Scientist: The target is a SinR family protein from the Rhizobium/Agrobacterium group, and its site is a helical surface with neighbouring loops and a strand. The binder is a helical miniprotein of 77 residues.

Target sequence: MAVFLVMLECEKVESYNRARKRIQPLVNCKLSGTTWLVEFDGDASELQQHLQEIILQNDSLFIAALNHDWASINMHLARRWLTEKRPTGPV

Starting binder: SEEEEAEALRRAIDRAFAKAERQKGITPEQERALVRLMQKLDALVSGDPEQRAEAARILRVLKSSDDIDELLREVLQ

In silico complex, binder last:
């Protein structure tokens, strides 16, 4: 399991809805309107493949593995999610 | 329970997003604004009780309004 930062830029309601439905079953934390933290068993390319079905021609997707060297200001839910037991995590 | 409340909010959001997906005759600018609204709702539902209450308020506006411009003006100010 690794944690990824996933950034999606889209202009269509259908694209956004498909993205959230694909990410929803994964352990995730919404950071902003375009960005999630996602826990995924694989690498960034595999996560991209998991999401690529929903990518339309004008959509942009960026995925980066998150390591221990992160910092935040006023992102209390993300900080908690990264440092504590995930609320939507394993049963 | 908190789990039951969260699940009910998620179902309400899914219904609202399905309605938004079916909108016809909207401009690209209006569609982008709907995406921003959907993004806001997703973030609020994952938040504290005050943020979840705000999501519920927005969902009530979505349910009661059929005018896309009025809806967007009301919730994205």
């Amino acid at each position: 399991m690794a944690v990824f930062l996933v950034m999606l830029e889209c202009e269509k309601v259908e694209s956004y809805n498909r993205a959230r439905k694909r990410i929803q079953p994964l352990v995730n934390c919404k950071l902003s309107g375009t960005t999630w933290l996602v826990e995924f068993d694989g690498d960034a390319s595999e996560l991209q493949q998991h999401l690529q079905e929903i990518i339309l021609q004008n959509d942009s997707l960026f995925i980066a593995a998150l390591n221990h060297d992160w910092a935040s200001i006023n992102m209390h839910l993300a900080r908690r999610w990264l440092t504590e037991k995930r609320p939507t995590g394993p049963v | 329970s908190e789990e039951e409340e969260a699940e009910a909010l998620r179902r309400a959001i899914d219904r609202a997003f399905a309605k938004a997906e079916r909108q016809k005759g909207i401009t690209p600018e209006q569609e982008r604004a709907l995406v921003r609204l959907m993004q806001k709702l997703d973030a609020l539902v994952s938040g504290d009780p005050e943020q979840r209450a705000e999501a519920a308020r927005i969902l009530r506006v979505l349910k009661s309004s059929d005018d896309i411009d009025e809806l967007l003006r009301e919730v994205l100010q």

How do they meet?

Colleague: All structures and binding outcomes here are computational estimates, and none has been measured. The binder's first helix lies against target Glu14, Asn17 and Arg20. Its second runs from target Glu11, Lys12 and Val13 past Tyr16 to Lys30 and Gly33.

Scientist: What happens with glutamine in place of binder Asp42, in the second helix?

Colleague: The predicted effect is strongly negative. Aspartate hydrogen-bonds to target Tyr16, touches Lys30 and forms a salt bridge with Arg20. The variant has no reliable placement, possibly because glutamine lacks the charge that suits this basic patch.

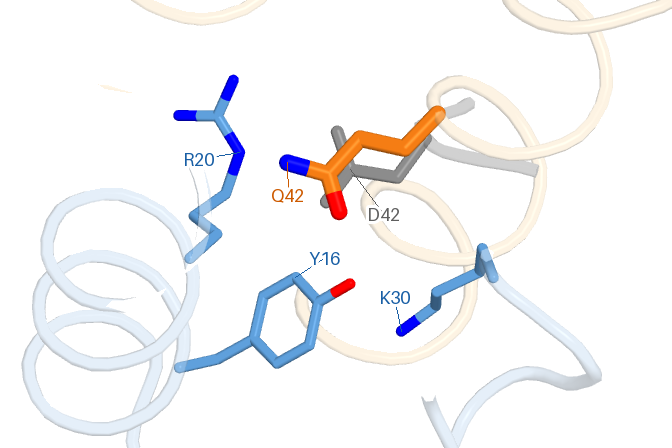
Glutamine in place of Asp42, overlaid on the earlier pose near target Tyr16, Arg20 and Lys30, with the old side chain gray, the new orange and target residues blue. Throughout, dashed lines are the polar contacts of just the one model drawn; the text goes by what most predictions agree on, which may be fewer bonds.

Scientist: And glutamine in place of Asp14, asparagine in place of Glu21 and isoleucine in place of Val35?

Colleague: That binder is predicted to bind far more weakly. Originally, Asp14 pairs with target Arg20, Glu21 hydrogen-bonds to target Asn17, and Val35 rests on target Lys12 and Val13. No convincing complex emerges, and the mutations' effects cannot be separated.

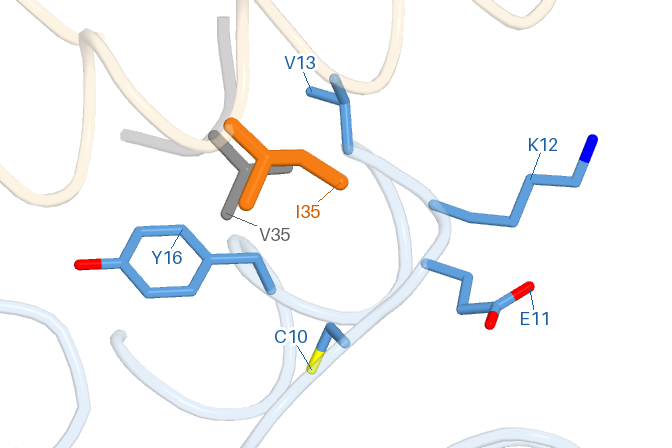
Isoleucine in place of Val35, near target Lys12, Val13 and Tyr16.

Scientist: What about glutamate in place of Ala43, in the second helix?

Colleague: The predicted effect is strongly positive, making this the running best. Alanine has no lasting target contact, whereas glutamate reaches target Ser32 and hydrogen-bonds to the Gly33 backbone. Its length and hydrogen-bond acceptors plausibly anchor this end of the helix. Binder Ser46 also picks up target Lys30.

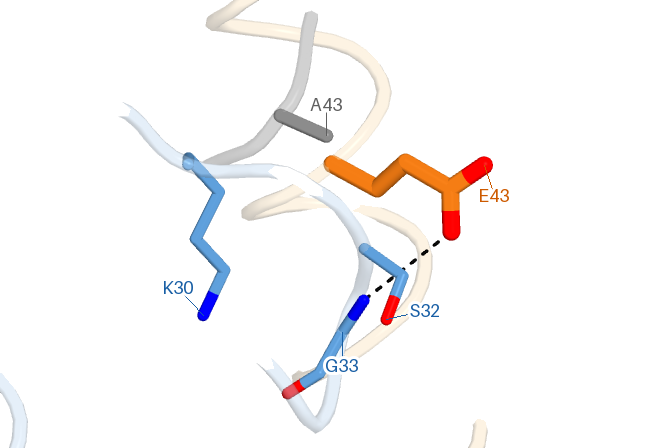
Glutamate in place of Ala43, near target Lys30, Ser32 and Gly33.

Scientist: On that background, glutamine in place of Phe17, phenylalanine in place of Asp42 and lysine in place of Glu43?

Colleague: Binding is predicted to be much weaker, with no dependable pose. Phe17, in the first helix, normally covers target Val13, Tyr16, Asn17 and Arg20, while Asp42 now pairs with target Lys30. Losing that ring and the acids together may undermine both helices' hold.

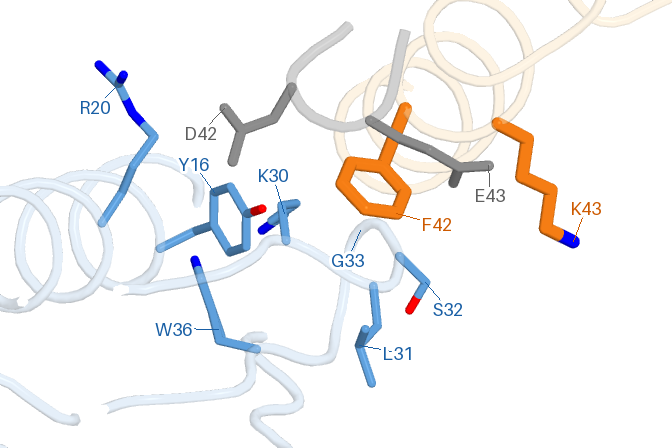
Phenylalanine in place of Asp42 and lysine in place of Glu43, overlaid on the earlier pose near target Tyr16, Lys30 and Ser32.

Scientist: Alanine in place of Phe17, proline in place of Leu34 and leucine in place of Glu43?

Colleague: This round's predicted effect is strongly negative, and the new contacts are uncertain. Leu34 normally touches target Val13, and proline could distort the second helix. Alanine also removes the ring, and leucine's side chain cannot hydrogen-bond to target Gly33.

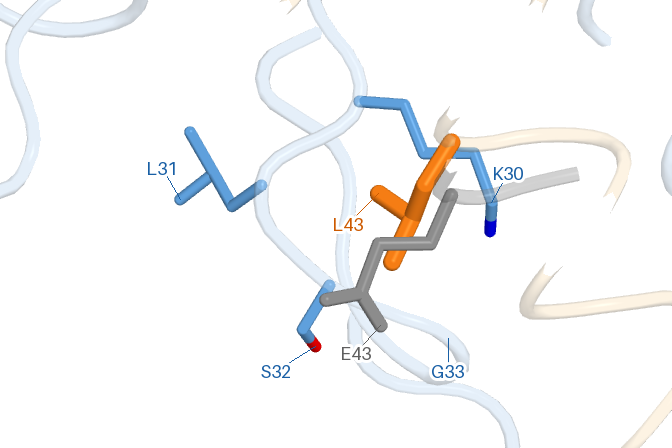
Leucine in place of Glu43, near target Ser32 and Gly33.

Scientist: What does leucine in place of Phe17 do alone?

Colleague: It is predicted to bind more weakly. Leucine keeps target Tyr16 and Arg20 but loses Val13 and Asn17, suggesting that the ring's breadth matters beyond its hydrophobicity.

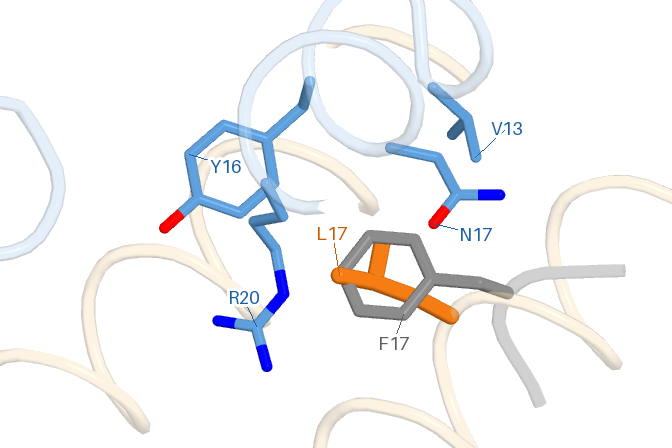
Leucine in place of Phe17, near target Val13, Tyr16, Asn17 and Arg20.

Scientist: Histidine in place of Leu34, glutamine in place of Asp42 and histidine in place of Glu43?

Colleague: Far weaker binding is predicted, without a trustworthy pose. A more polar group replaces the leucine against target Val13, and the acids facing target Lys30 and Gly33 disappear. Any of these could contribute.

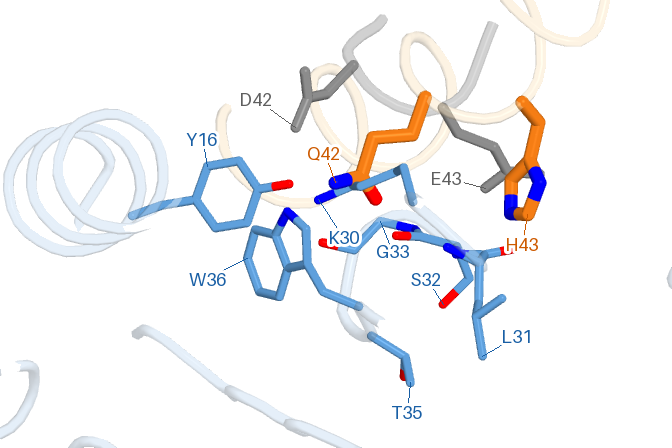
Glutamine in place of Asp42 and histidine in place of Glu43, overlaid on the earlier pose near target Tyr16, Lys30 and Gly33.

Scientist: And glutamate in place of Asp48, in a binder loop?

Colleague: The predicted effect is negative. Neither residue steadily touches the target. Elsewhere, binder Ala20 and Glu21 lose target Val13, but the contacts offer no direct explanation.

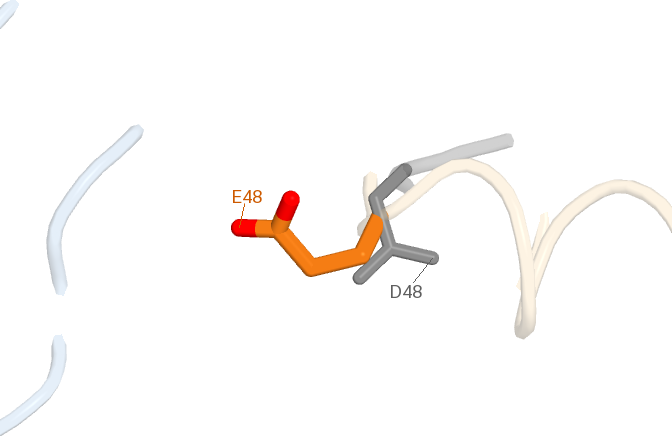
Glutamate in place of Asp48, with no target residue close enough to draw.

Scientist: Tyrosine in place of Val35, leucine in place of Glu43 and glutamine in place of Ser46?

Colleague: This design is predicted to bind more weakly, and it sits differently. Position 35 leaves target Lys12 and Val13 for Cys29, Leu77 and Trp81. Position 43 moves to target Arg20, and 46 to target Val13 and Tyr16. Tyrosine's bulk or the lost glutamate anchor might drive the shift.

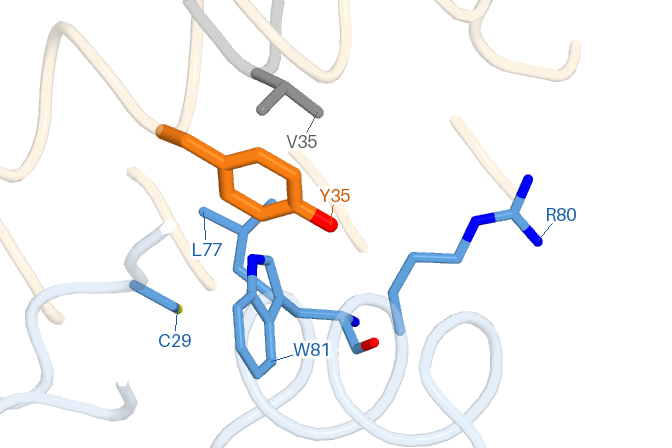
Tyrosine in place of Val35, near target Cys29, Leu77 and Trp81, with the old binder overlaid on the new pose.

Scientist: Aspartate in place of Glu21, arginine in place of Gln39 and tyrosine in place of Glu43?

Colleague: The predicted effect is strongly negative, leaving no credible arrangement. Gln39 normally lies against target Tyr16 and Gly33. Larger residues at 39 and 43 may crowd that area, while the shorter aspartate may miss target Asn17.

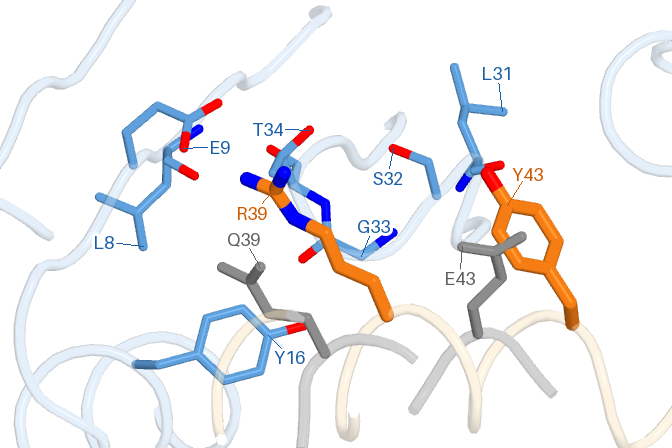
Arginine in place of Gln39 and tyrosine in place of Glu43, overlaid on the earlier pose near target Tyr16, Ser32 and Gly33.

Scientist: What about alanine in place of Gln39?

Colleague: It is predicted to bind far more weakly. Alanine still touches target Tyr16 and Gly33, so the local contacts explain little. Elsewhere, binder Phe17 loses target Tyr16, and binder Asp42 loses target Arg20.

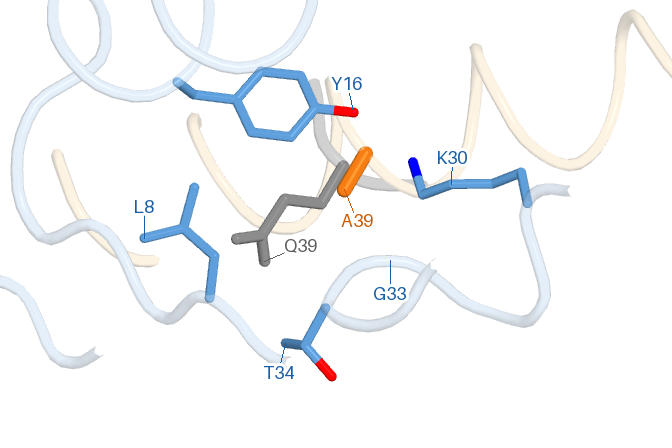
Alanine in place of Gln39, near target Tyr16, Lys30 and Gly33.

Scientist: And arginine in place of Gln39 by itself?

Colleague: Again the predicted effect is strongly negative. No reliable pose results, so poor accommodation of a long, positive side chain beside target Tyr16 and Gly33 is only an inference.

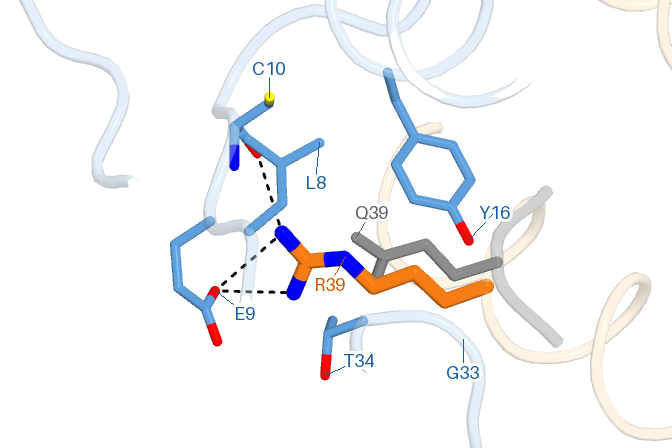
Arginine in place of Gln39, near target Glu9, Tyr16 and Gly33.

Scientist: Methionine in place of Ala20, threonine in place of Glu21 and arginine in place of Met38?

Colleague: Much weaker binding is expected. The original residues all touch target Val13. Met20 loses that contact, and Thr21 loses the hydrogen bond to target Asn17. Arg38 bonds to that asparagine instead but approaches target Arg20, which probably repels it.

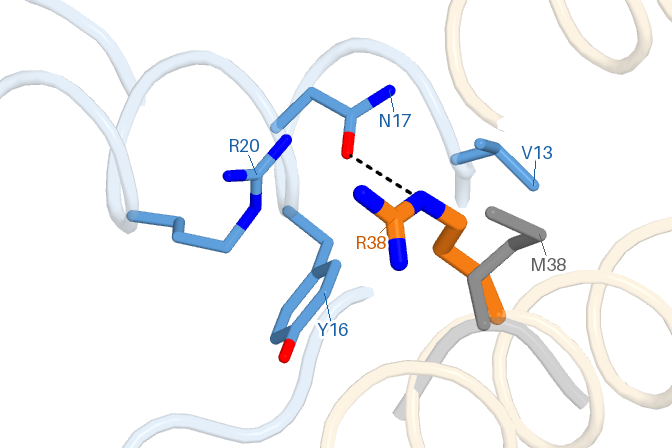
Arginine in place of Met38, near target Val13, Tyr16, Asn17 and Arg20.

Scientist: Leucine in place of Glu21, in the first helix?

Colleague: The predicted effect is negative. Leucine keeps target Val13 but gives up Glu14 and the hydrogen bond to Asn17. Binder Phe17 also loses much of its packing, so that polar bond may help seat the helix.

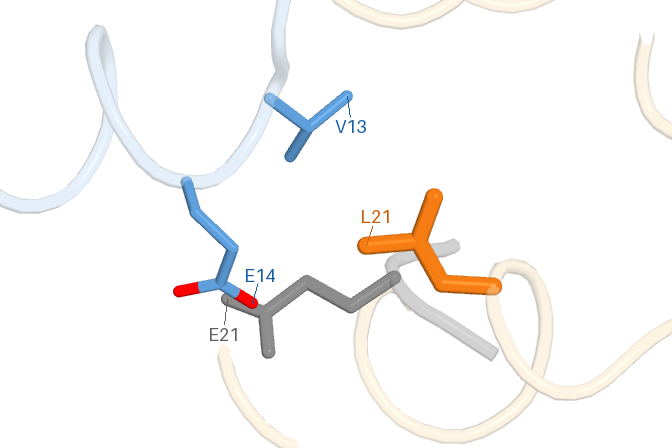
Leucine in place of Glu21, near target Val13 and Glu14, with the old binder overlaid on the new pose.

Scientist: Alanine in place of Gln39, glycine in place of Ala55 and leucine in place of Ser65?

Colleague: This combination is predicted to bind more tightly and becomes the running best. Ala39 retains target Tyr16 and Gly33, while binder Asp42 trades its hydrogen bond to target Tyr16 for a salt bridge with Arg20. Positions 55, in the third helix, and 65, in a loop, have no steady target contact before or after. Since Ala39 alone fares much worse, one or both apparently matter, though the contacts do not show how.

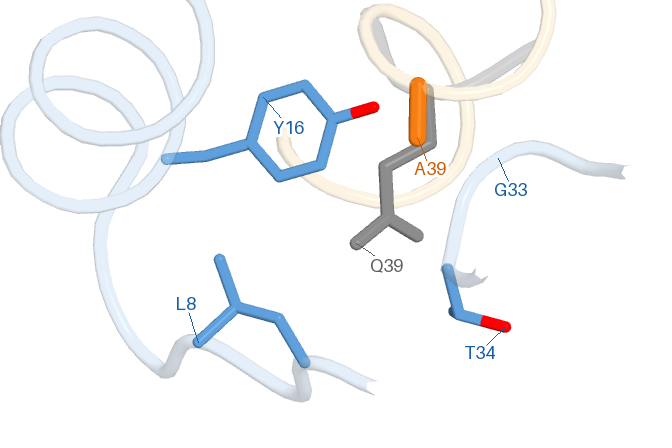
Alanine in place of Gln39, near target Leu8, Tyr16 and Gly33.

Scientist: From there, leucine in place of Phe17, aspartate in place of Ala18 and lysine in place of Ile26?

Colleague: The predicted effect is strongly negative. Asp18 gains a hydrogen bond to target Asn17 and a salt bridge with Lys21, where alanine has no steady contact. However, Leu17 loses target Val13, and binder Asp42 and Ser46 lose packing against target Lys30, which may outweigh those gains. Loop position 26 stays off the interface.

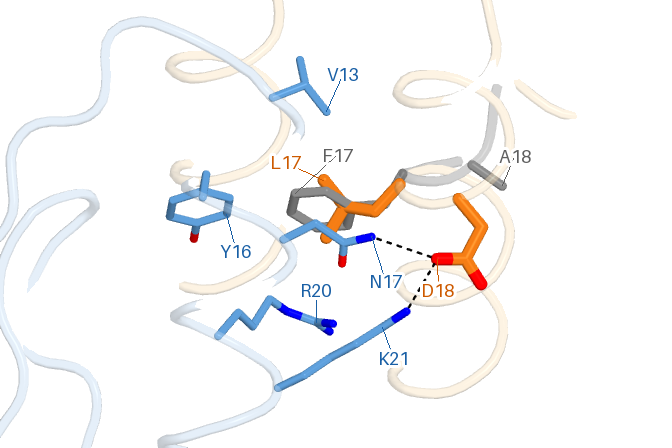
Leucine in place of Phe17 and aspartate in place of Ala18, near target Val13, Asn17 and Lys21.

Scientist: Which design is best overall?

Colleague: The one carrying Ala39, Glu43, Gly55 and Leu65. It is predicted to bind far more tightly than the start, with a confidently modelled interface.

Final binder: SEEEEAEALRRAIDRAFAKAERQKGITPEQERALVRLMAKLDELVSGDPEQRAEGARILRVLKSLDDIDELLREVLQ

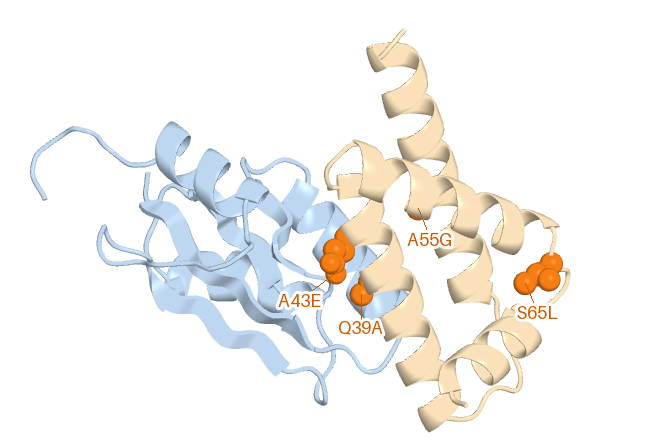
The final complex, with the target pale blue, the binder pale orange and side chains that differ from the start as orange spheres.

Scientist: So what does this target want from a binder?

Colleague: The predictions favor acids at binder positions 42 and 43: aspartate pairing with target Arg20 and Lys30, and glutamate reaching the target's Gly33 backbone. They also favor a broad aromatic ring at 17 and a glutamate at 21 that hydrogen-bonds to target Asn17. Binder Ala20, Leu34 and Val35 provide nonpolar cover for target Val13, and binder Asp14 pairs with target Arg20, though no round isolates these. Alanine at 39 is favored only alongside the mutations at 55 and 65. The predictions discourage arginine at 39, leucine at 17 or 21 and loss of the charge at 42, and, less certainly, proline within the second helix or positive charge beside target Arg20.